# Shaping a minibinder against a MafI family immunity protein

The binder covers a patch of helices and loops on its target, a MafI family immunity protein. A phenylalanine in one target loop lies among the binder's first and fourth helices, and charged side chains and the valines of the target's tail offer further contacts.

Target sequence: MREALETGLDEQLSCLLRVGADIQAVRDVLVAYRDKGFCAEAVYKHLASLRPGASEELEDRILEAMDIASGFCSAGSRVWDVVQ

Starting binder: RRRIESEEDIEELREVFEILREILLGGGEEAVRERIEEEVELSLSYQESEEELADELARIIDDYASVIRRVIGDESQVQMFLNAAEGRIRRVAR

Predicted complex (target, then binder):
Amino acid sequence: MREALETGLDEQLSCLLRVGADIQAVRDVLVAYRDKGFCAEAVYKHLASLRPGASEELEDRILEAMDIASGFCSAGSRVWDVVQ
Amino acid sequence: RRRIESEEDIEELREVFEILREILLGGGEEAVRERIEEEVELSLSYQESEEELADELARIIDDYASVIRRVIGDESQVQMFLNAAEGRIRRVAR
């Protein structure tokens, strides 16, 4: 079972997703996870763990954040590099 | 119930194409890259509906998965990337 990664960032991420914050604010939290040393897979799986029970709107925002973590976004939006 | 306008759906799918195009073009030998660019661009120029574009993008992902894997390298990243691409196409095409 995927639990917490880092309490402060986890709470900030959850709050931004629930209130419908701009995607840039969500991305900034992903950058903070990266800067603390979390890998893309760990953050991706954490985001996926938030999907059960989410409303359609929250689910869409979670998926958008997961797109960033997976690298399925424009190169300028990527937090973790995907091209080697 | 679909809530996104057809034009917005087509534009979102074109964004999927641009993401895939960047990855595909980054991974090939020059001859392979030229063929991918030519084939993919021509294929997408024929699509006039979101359904046709979504089907074509899904086919491109399937046909070029090995190229995507070479470009990205890391298997867990590959799986996350491909899951995201297929998921976005399914959401738009609903």
């Amino acid at each position: 079972m995927r639990e917490a990664l880092e309490t402060g960032l986890d709470e900030q991420l959850s709050c931004l997703l629930r209130v419908g914050a701009d995607i840039q604010a969500v991305r900034d939290v992903l950058v903070a996870y990266r800067d603390k040393g979390f890998c893309a897979e760990a953050v991706y799986k954490h985001l996926a763990s938030l999907r059960p029970g989410a409303s359609e709107e929250l689910e869409d925002r979670i998926l958008e954040a997961m797109d960033i973590a997976s690298g399925f976004c424009s190169a300028g939006s990527r937090v973790w590099d995907v091209v080697q | 119930r679909r809530r996104i306008e057809s034009e917005e759906d087509i534009e979102e799918l074109r964004e999927v194409f641009e993401i895939l195009r960047e990855i595909l073009l980054g991974g090939g030998e020059e001859a392979v890259r030229e063929r991918i660019e030519e084939e993919v661009e021509l294929s997408l120029s024929y699509q006039e509906s979101e359904e046709e574009l979504a089907d074509e993008l899904a086919r491109i992902i399937d046909d070029y998965a090995s190229v995507i894997r070479r470009v990205i390298g890391d298997e867990s990243q590959v799986q996350m990337f491909l899951n995201a691409a297929e998921g976005r196409i399914r959401r738009v095409a609903r």

All structures and outcomes here are computed by a model, not measured. Residues belong to the binder unless marked as the target's.

## Candidate 1

If you put serine in place of Val32, tyrosine in place of Gln47 and valine in place of Ala58, predicted binding goes up. None of these positions steadily touches the target before or after, so the benefit is probably indirect. Elsewhere, Ile23 settles against target Arg78, while Arg88 loses its hydrogen bond to the backbone of target Phe72. All three changes carry forward.

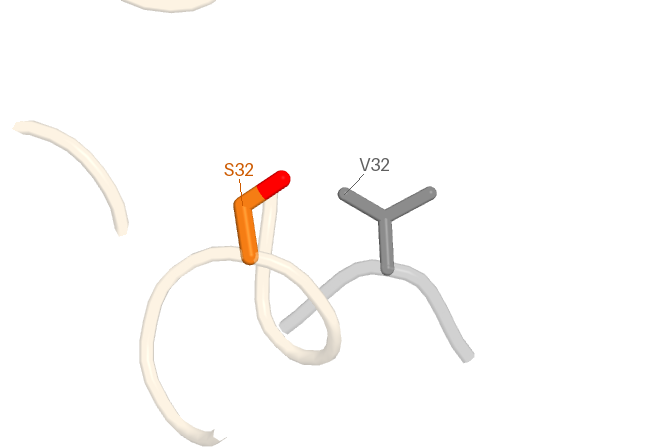
Serine in place of Val32, with the old binder laid onto the new pose; close-ups show old side chains gray, new ones orange and target residues, when near enough, blue. Each close-up shows one of several predicted models, with close polar atoms joined by dashes; the text follows the consensus of the predictions, so the two can differ.

## Candidate 2

With alanine in place of both Leu20 and Leu25, predicted affinity is greatly diminished versus the running best. Neither position holds a steady target contact in this comparison, though Leu20 meets target Phe72 in the starting design. Ile23 loses its packing against target Arg78, so trimming the leucines may unsettle the first helix.

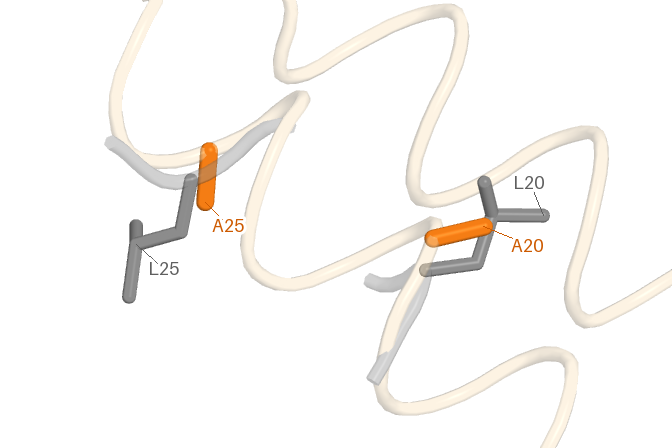
Alanine in place of Leu20 and Leu25, with no target residue near enough to draw.

## Candidate 3

Benchmarked against the running best, the candidate with valine in place of Ile23, leucine in place of Phe81 and lysine in place of Arg91 ranks far lower for predicted binding. Val23 only grazes target Arg78 and Val83, where isoleucine rested. Leu81 keeps target Phe72 but loses target Gly71, and Lys91 trades packing on target Leu63 for a salt bridge to target Asp60. The new charge pair apparently cannot repay the lost packing.

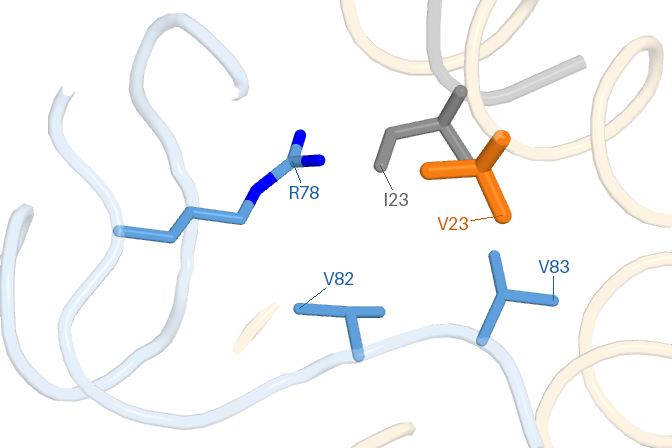
Valine in place of Ile23, beside target Arg78, Val82 and Val83.

## Candidate 4

Once the binder has aspartate in place of Ile23 and phenylalanine in place of both Val71 and Ala85, expected affinity is much lower. The original residues lie against target Arg78, Val83 and Phe72, but the candidate cannot be placed reliably, so its contacts are unknown. A charge at a nonpolar position and crowding by the rings are both plausible causes.

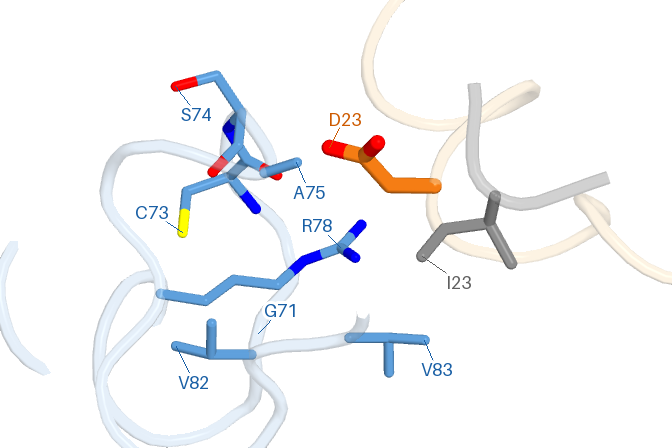
Aspartate in place of Ile23, near target Arg78, Val82 and Val83.

## Candidate 5

If you put tyrosine in place of Glu22, histidine in place of Arg70 and tyrosine in place of Met80, predicted binding falls sharply. No trustworthy arrangement of the complex emerges. In the running best, Glu22 forms a salt bridge with target Arg78, which neutral tyrosine cannot reproduce. Flexible Met80 fits against target Ala40, Glu41, Tyr44 and Ser70, where a rigid ring may sit poorly.

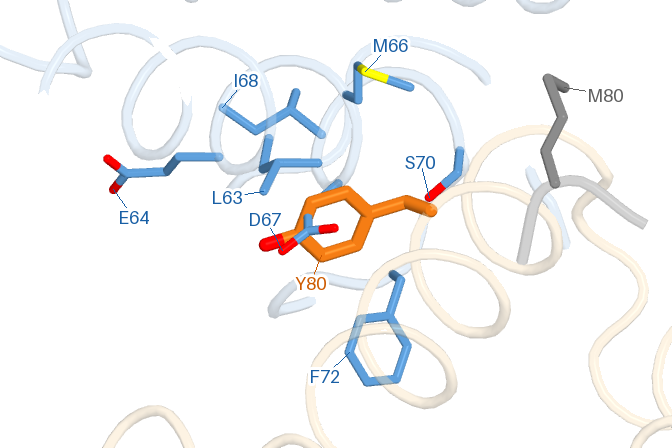
Tyrosine in place of Met80, laid onto the earlier pose, with target residues including Asp67, Ser70 and Phe72.

## Candidate 6

With alanine in place of both Leu25 and Gly26, and phenylalanine in place of Ile36, computed affinity improves over the running best. Ala26 rests on target Val83, which glycine only brushed, and alanine generally stabilizes a helix better. Positions 25 and 36 make no lasting target contact, while Leu20 regains target Phe72. All three changes are kept. Since Ala25 is tolerated here, losing Leu20 looks the likelier problem in candidate 2.

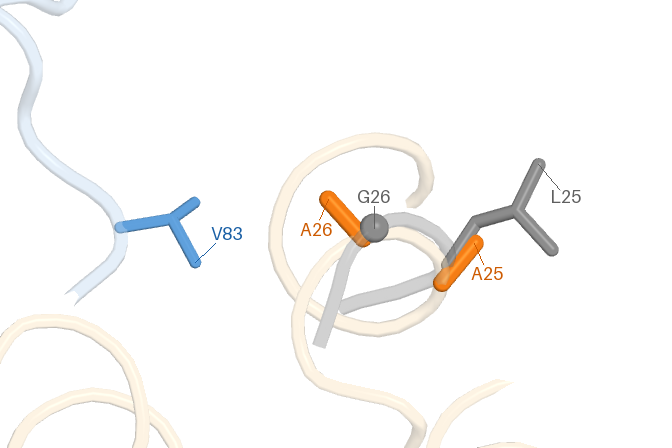
Alanine in place of Gly26 and Leu25, with target Val83.

## Candidate 7

Against the running best, the candidate with serine in place of Arg70 and leucine in place of Ile72 ranks far lower for modelled binding. Position 70 has no steady target contact either way. Leu72 actually packs against target Val82 and makes a backbone hydrogen bond to target Gln84, both of which isoleucine merely skimmed. The contacts do not explain the loss.

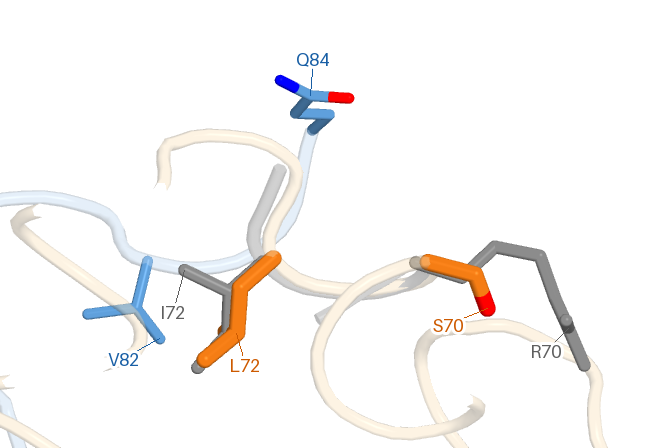
Leucine in place of Ile72 and serine in place of Arg70, with target Val82 and Gln84.

## Candidate 8

Once alanine is in place of Ser76, valine in place of Met80 and tyrosine in place of Phe81, predicted affinity is much lower. Ala76 lacks serine's hydrogen bond to target Glu41, and the shorter Val80 no longer reaches target Ala40. Tyr81 keeps target Gly71 and Phe72, though its hydroxyl may be costly to bury. Any of these could outweigh the salt bridge Arg91 gains with target Asp67.

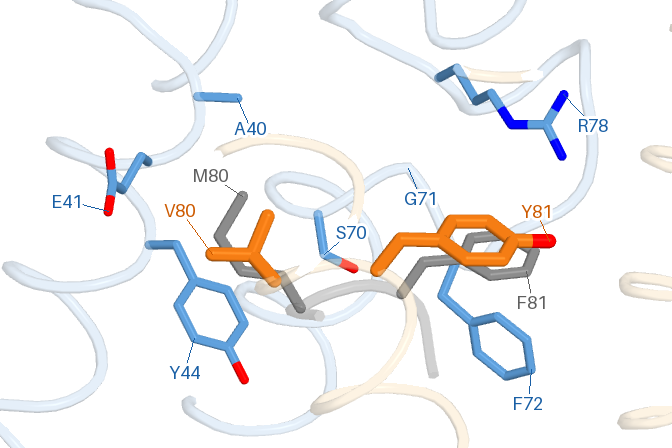
Valine in place of Met80 and tyrosine in place of Phe81, near target Ala40, Tyr44, Gly71 and Phe72.

## Candidate 9

If you put tryptophan in place of Ala26 and tyrosine in place of Ile72, predicted binding drops steeply, and the binder's position becomes uncertain. Ala26 lies on target Val83 in the running best, and Ile72 brushes target Val82 and Gln84. There may be too little room by the target's tail for one or both rings.

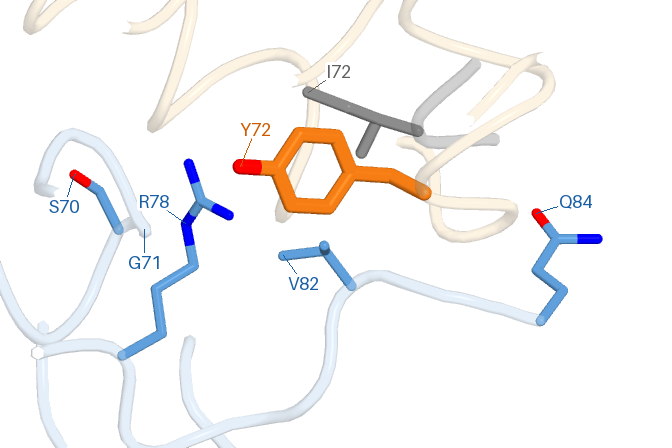
Tyrosine in place of Ile72, near target Arg78, Val82 and Gln84.

## Candidate 10

With valine in place of Leu20, arginine in place of Met80 and tyrosine in place of Ala84, expected affinity is greatly diminished. The model finds no dependable pose. Leu20 and Ala84 both flank target Phe72, so resizing them may spoil the fit around its ring, while arginine brings charge to methionine's seat beside target Tyr44.

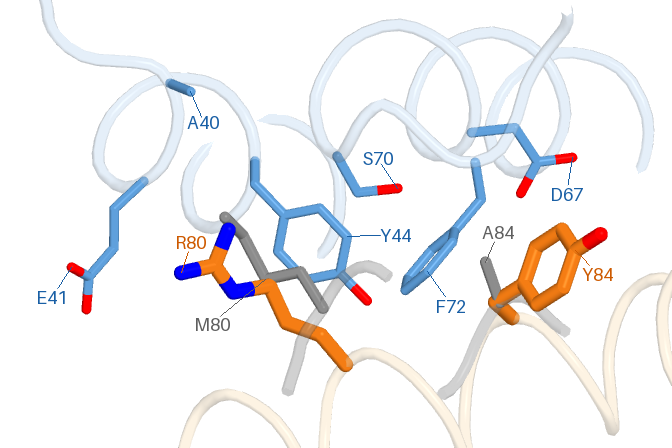
Arginine in place of Met80 and tyrosine in place of Ala84, near target Tyr44, Asp67 and Phe72.

## Candidate 11

Benchmarked against the running best, the candidate with phenylalanine in place of Leu13, threonine in place of Ser76 and alanine in place of Val78 ranks higher for predicted binding. Thr76 still leans on target Glu41 without serine's hydrogen bond, suggesting that bond is dispensable. Positions 13 and 78 have no steady target partner, and Arg91 gains a salt bridge with target Asp67. No single change can be credited, and all three carry forward.

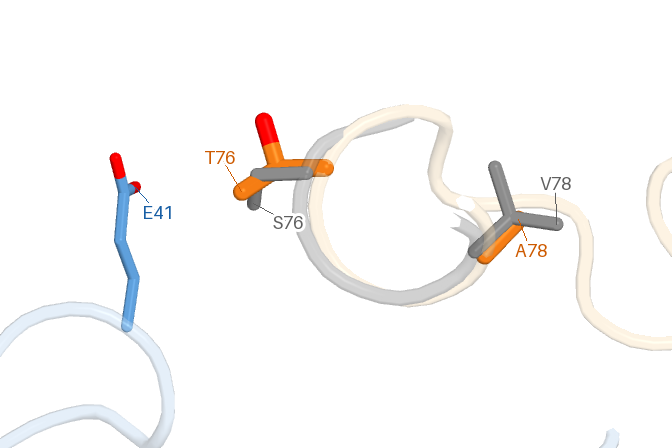
Threonine in place of Ser76 and alanine in place of Val78, with target Glu41.

## Candidate 12

Once leucine is in place of both Ala84 and Ala85, computed affinity is much lower, and the complex cannot be modelled with confidence. Both alanines touch target Phe72, and Ala84 also meets target Asp67. Their small methyl groups probably let the fourth helix approach more closely than leucines would.

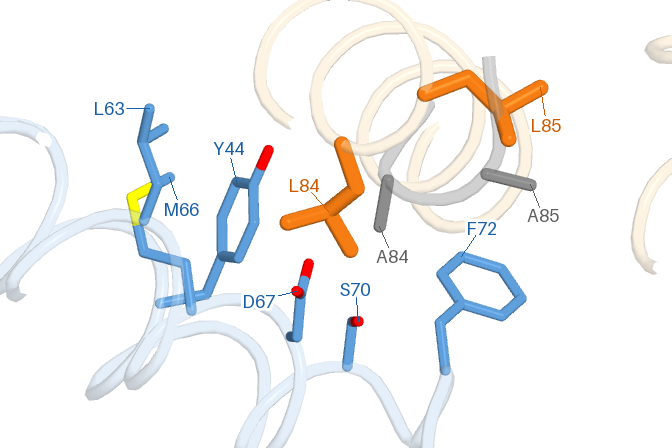
Leucine in place of Ala84 and Ala85, near target Tyr44, Asp67 and Phe72.

## Candidate 13

If you put phenylalanine in place of Glu22 and isoleucine in place of both Ala26 and Ala85, predicted binding falls sharply. The new contacts are unknown because the placement is unreliable. Phenylalanine cannot supply Glu22's salt bridge to target Arg78 or its hydrogen bond to the backbone of target Ala75, and Ile85 may crowd target Phe72.

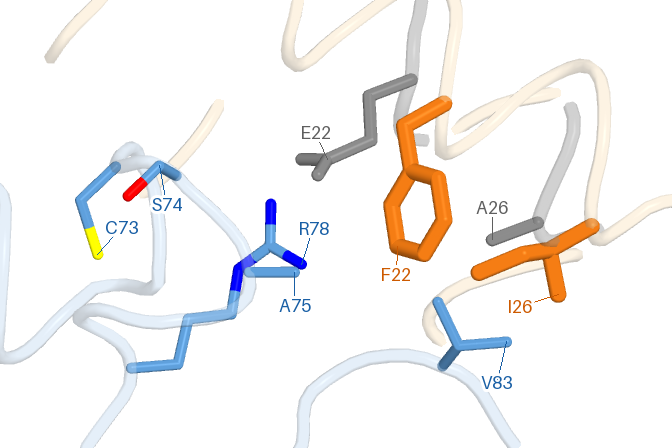
Phenylalanine in place of Glu22 and isoleucine in place of Ala26, laid onto the earlier pose near target Ala75, Arg78 and Val83.

## Candidate 14

With methionine in place of Phe17 and proline in place of Glu50, predicted affinity improves over the running best. Neither position steadily contacts the target before or after, so the interface offers no explanation. Proline often suits the start of a helix and might steady the third one. Both changes are kept.

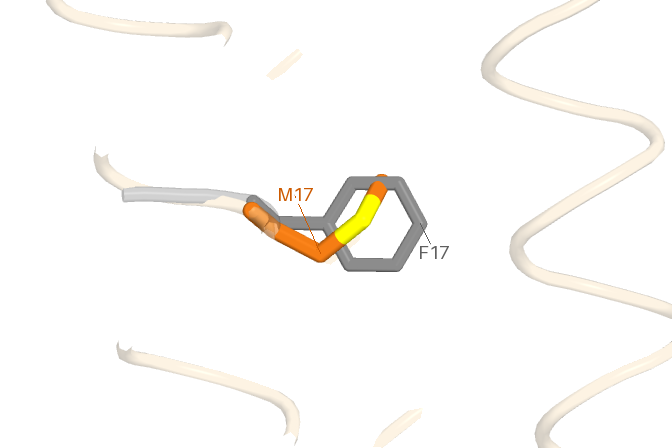
Methionine in place of Phe17, with no target residue close enough to show.

## Candidate 15

Against the running best, the candidate with tyrosine in place of Ile23, tryptophan in place of Ala26 and histidine in place of Gln77 ranks lower for modelled binding. Tyr23 adds hydrogen bonds to target Arg78 and the backbone of target Gly71, and Trp26 lies against target Val83. His77 keeps target Val82 but loses glutamine's hydrogen bond to the backbone of target Ser70, which may outweigh those gains. Trp26 finds room here, casting suspicion on Tyr72 in candidate 9.

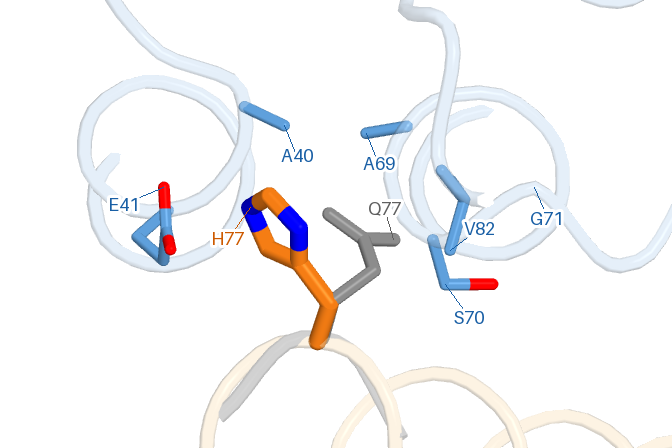
Histidine in place of Gln77, near target Ala69, Ser70 and Val82.

## Candidate 16

Once serine is in place of Gln77, tryptophan in place of Met80 and aspartate in place of Asn83, expected affinity is much lower. Ser77 loses target Ser70 and Val82, Trp80 retains only target Glu41 and Tyr44, and Asp83 gives up a faint touch on target Tyr44. Thr76 and Ala84 also part from target Glu41 and Asp67, respectively, suggesting that the fourth helix sits less snugly.

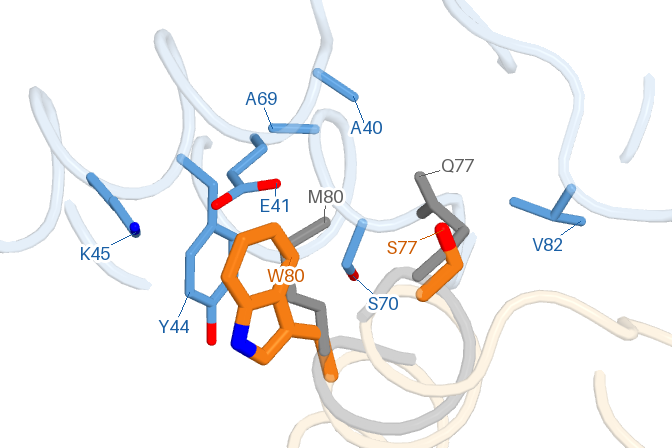
Tryptophan in place of Met80 and serine in place of Gln77, near target Glu41, Tyr44, Ser70 and Val82.

## The overall best

Candidate 14, which also carries the changes from candidates 1, 6 and 11, is the overall best. Its predicted binding is far better than the starting design's, and its interface is modelled with confidence.

Final binder: RRRIESEEDIEEFREVMEILREILAAGGEEASRERFEEEVELSLSYYESPEELADELVRIIDDYASVIRRVIGDETQAQMFLNAAEGRIRRVAR

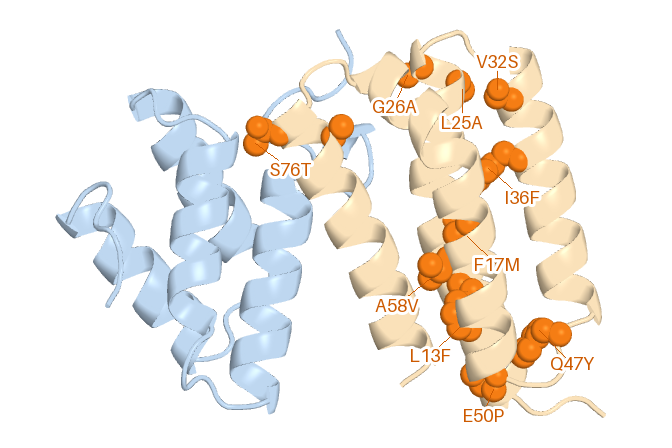
The final complex, with the target pale blue, the binder pale orange and side chains that differ from the start as orange spheres.

## What this target wants

The predictions favor a nonpolar cradle for target Phe72, built from Val16, Ile19, Leu20 and Phe81, with small alanines at 84 and 85. Alongside it, they favor flexible methionine at 80 against target Tyr44 and its neighbors, glutamine at 77 to reach the backbone of target Ser70, threonine or serine at 76 by target Glu41, and valine at 71 on target Val83. Positive side chains suit the acidic edge, where Arg88 and Arg91 pair with target Asp67, and Arg94 with target Asp60.

The predictions disfavor enlarging Ala84 or Ala85, shortening Leu20, and replacing Glu22, Ile72, Gln77, Met80 or Phe81, although each was tested only alongside other changes. They favor leaving the central contacts intact while making modest changes at the rim and adjusting positions away from the target.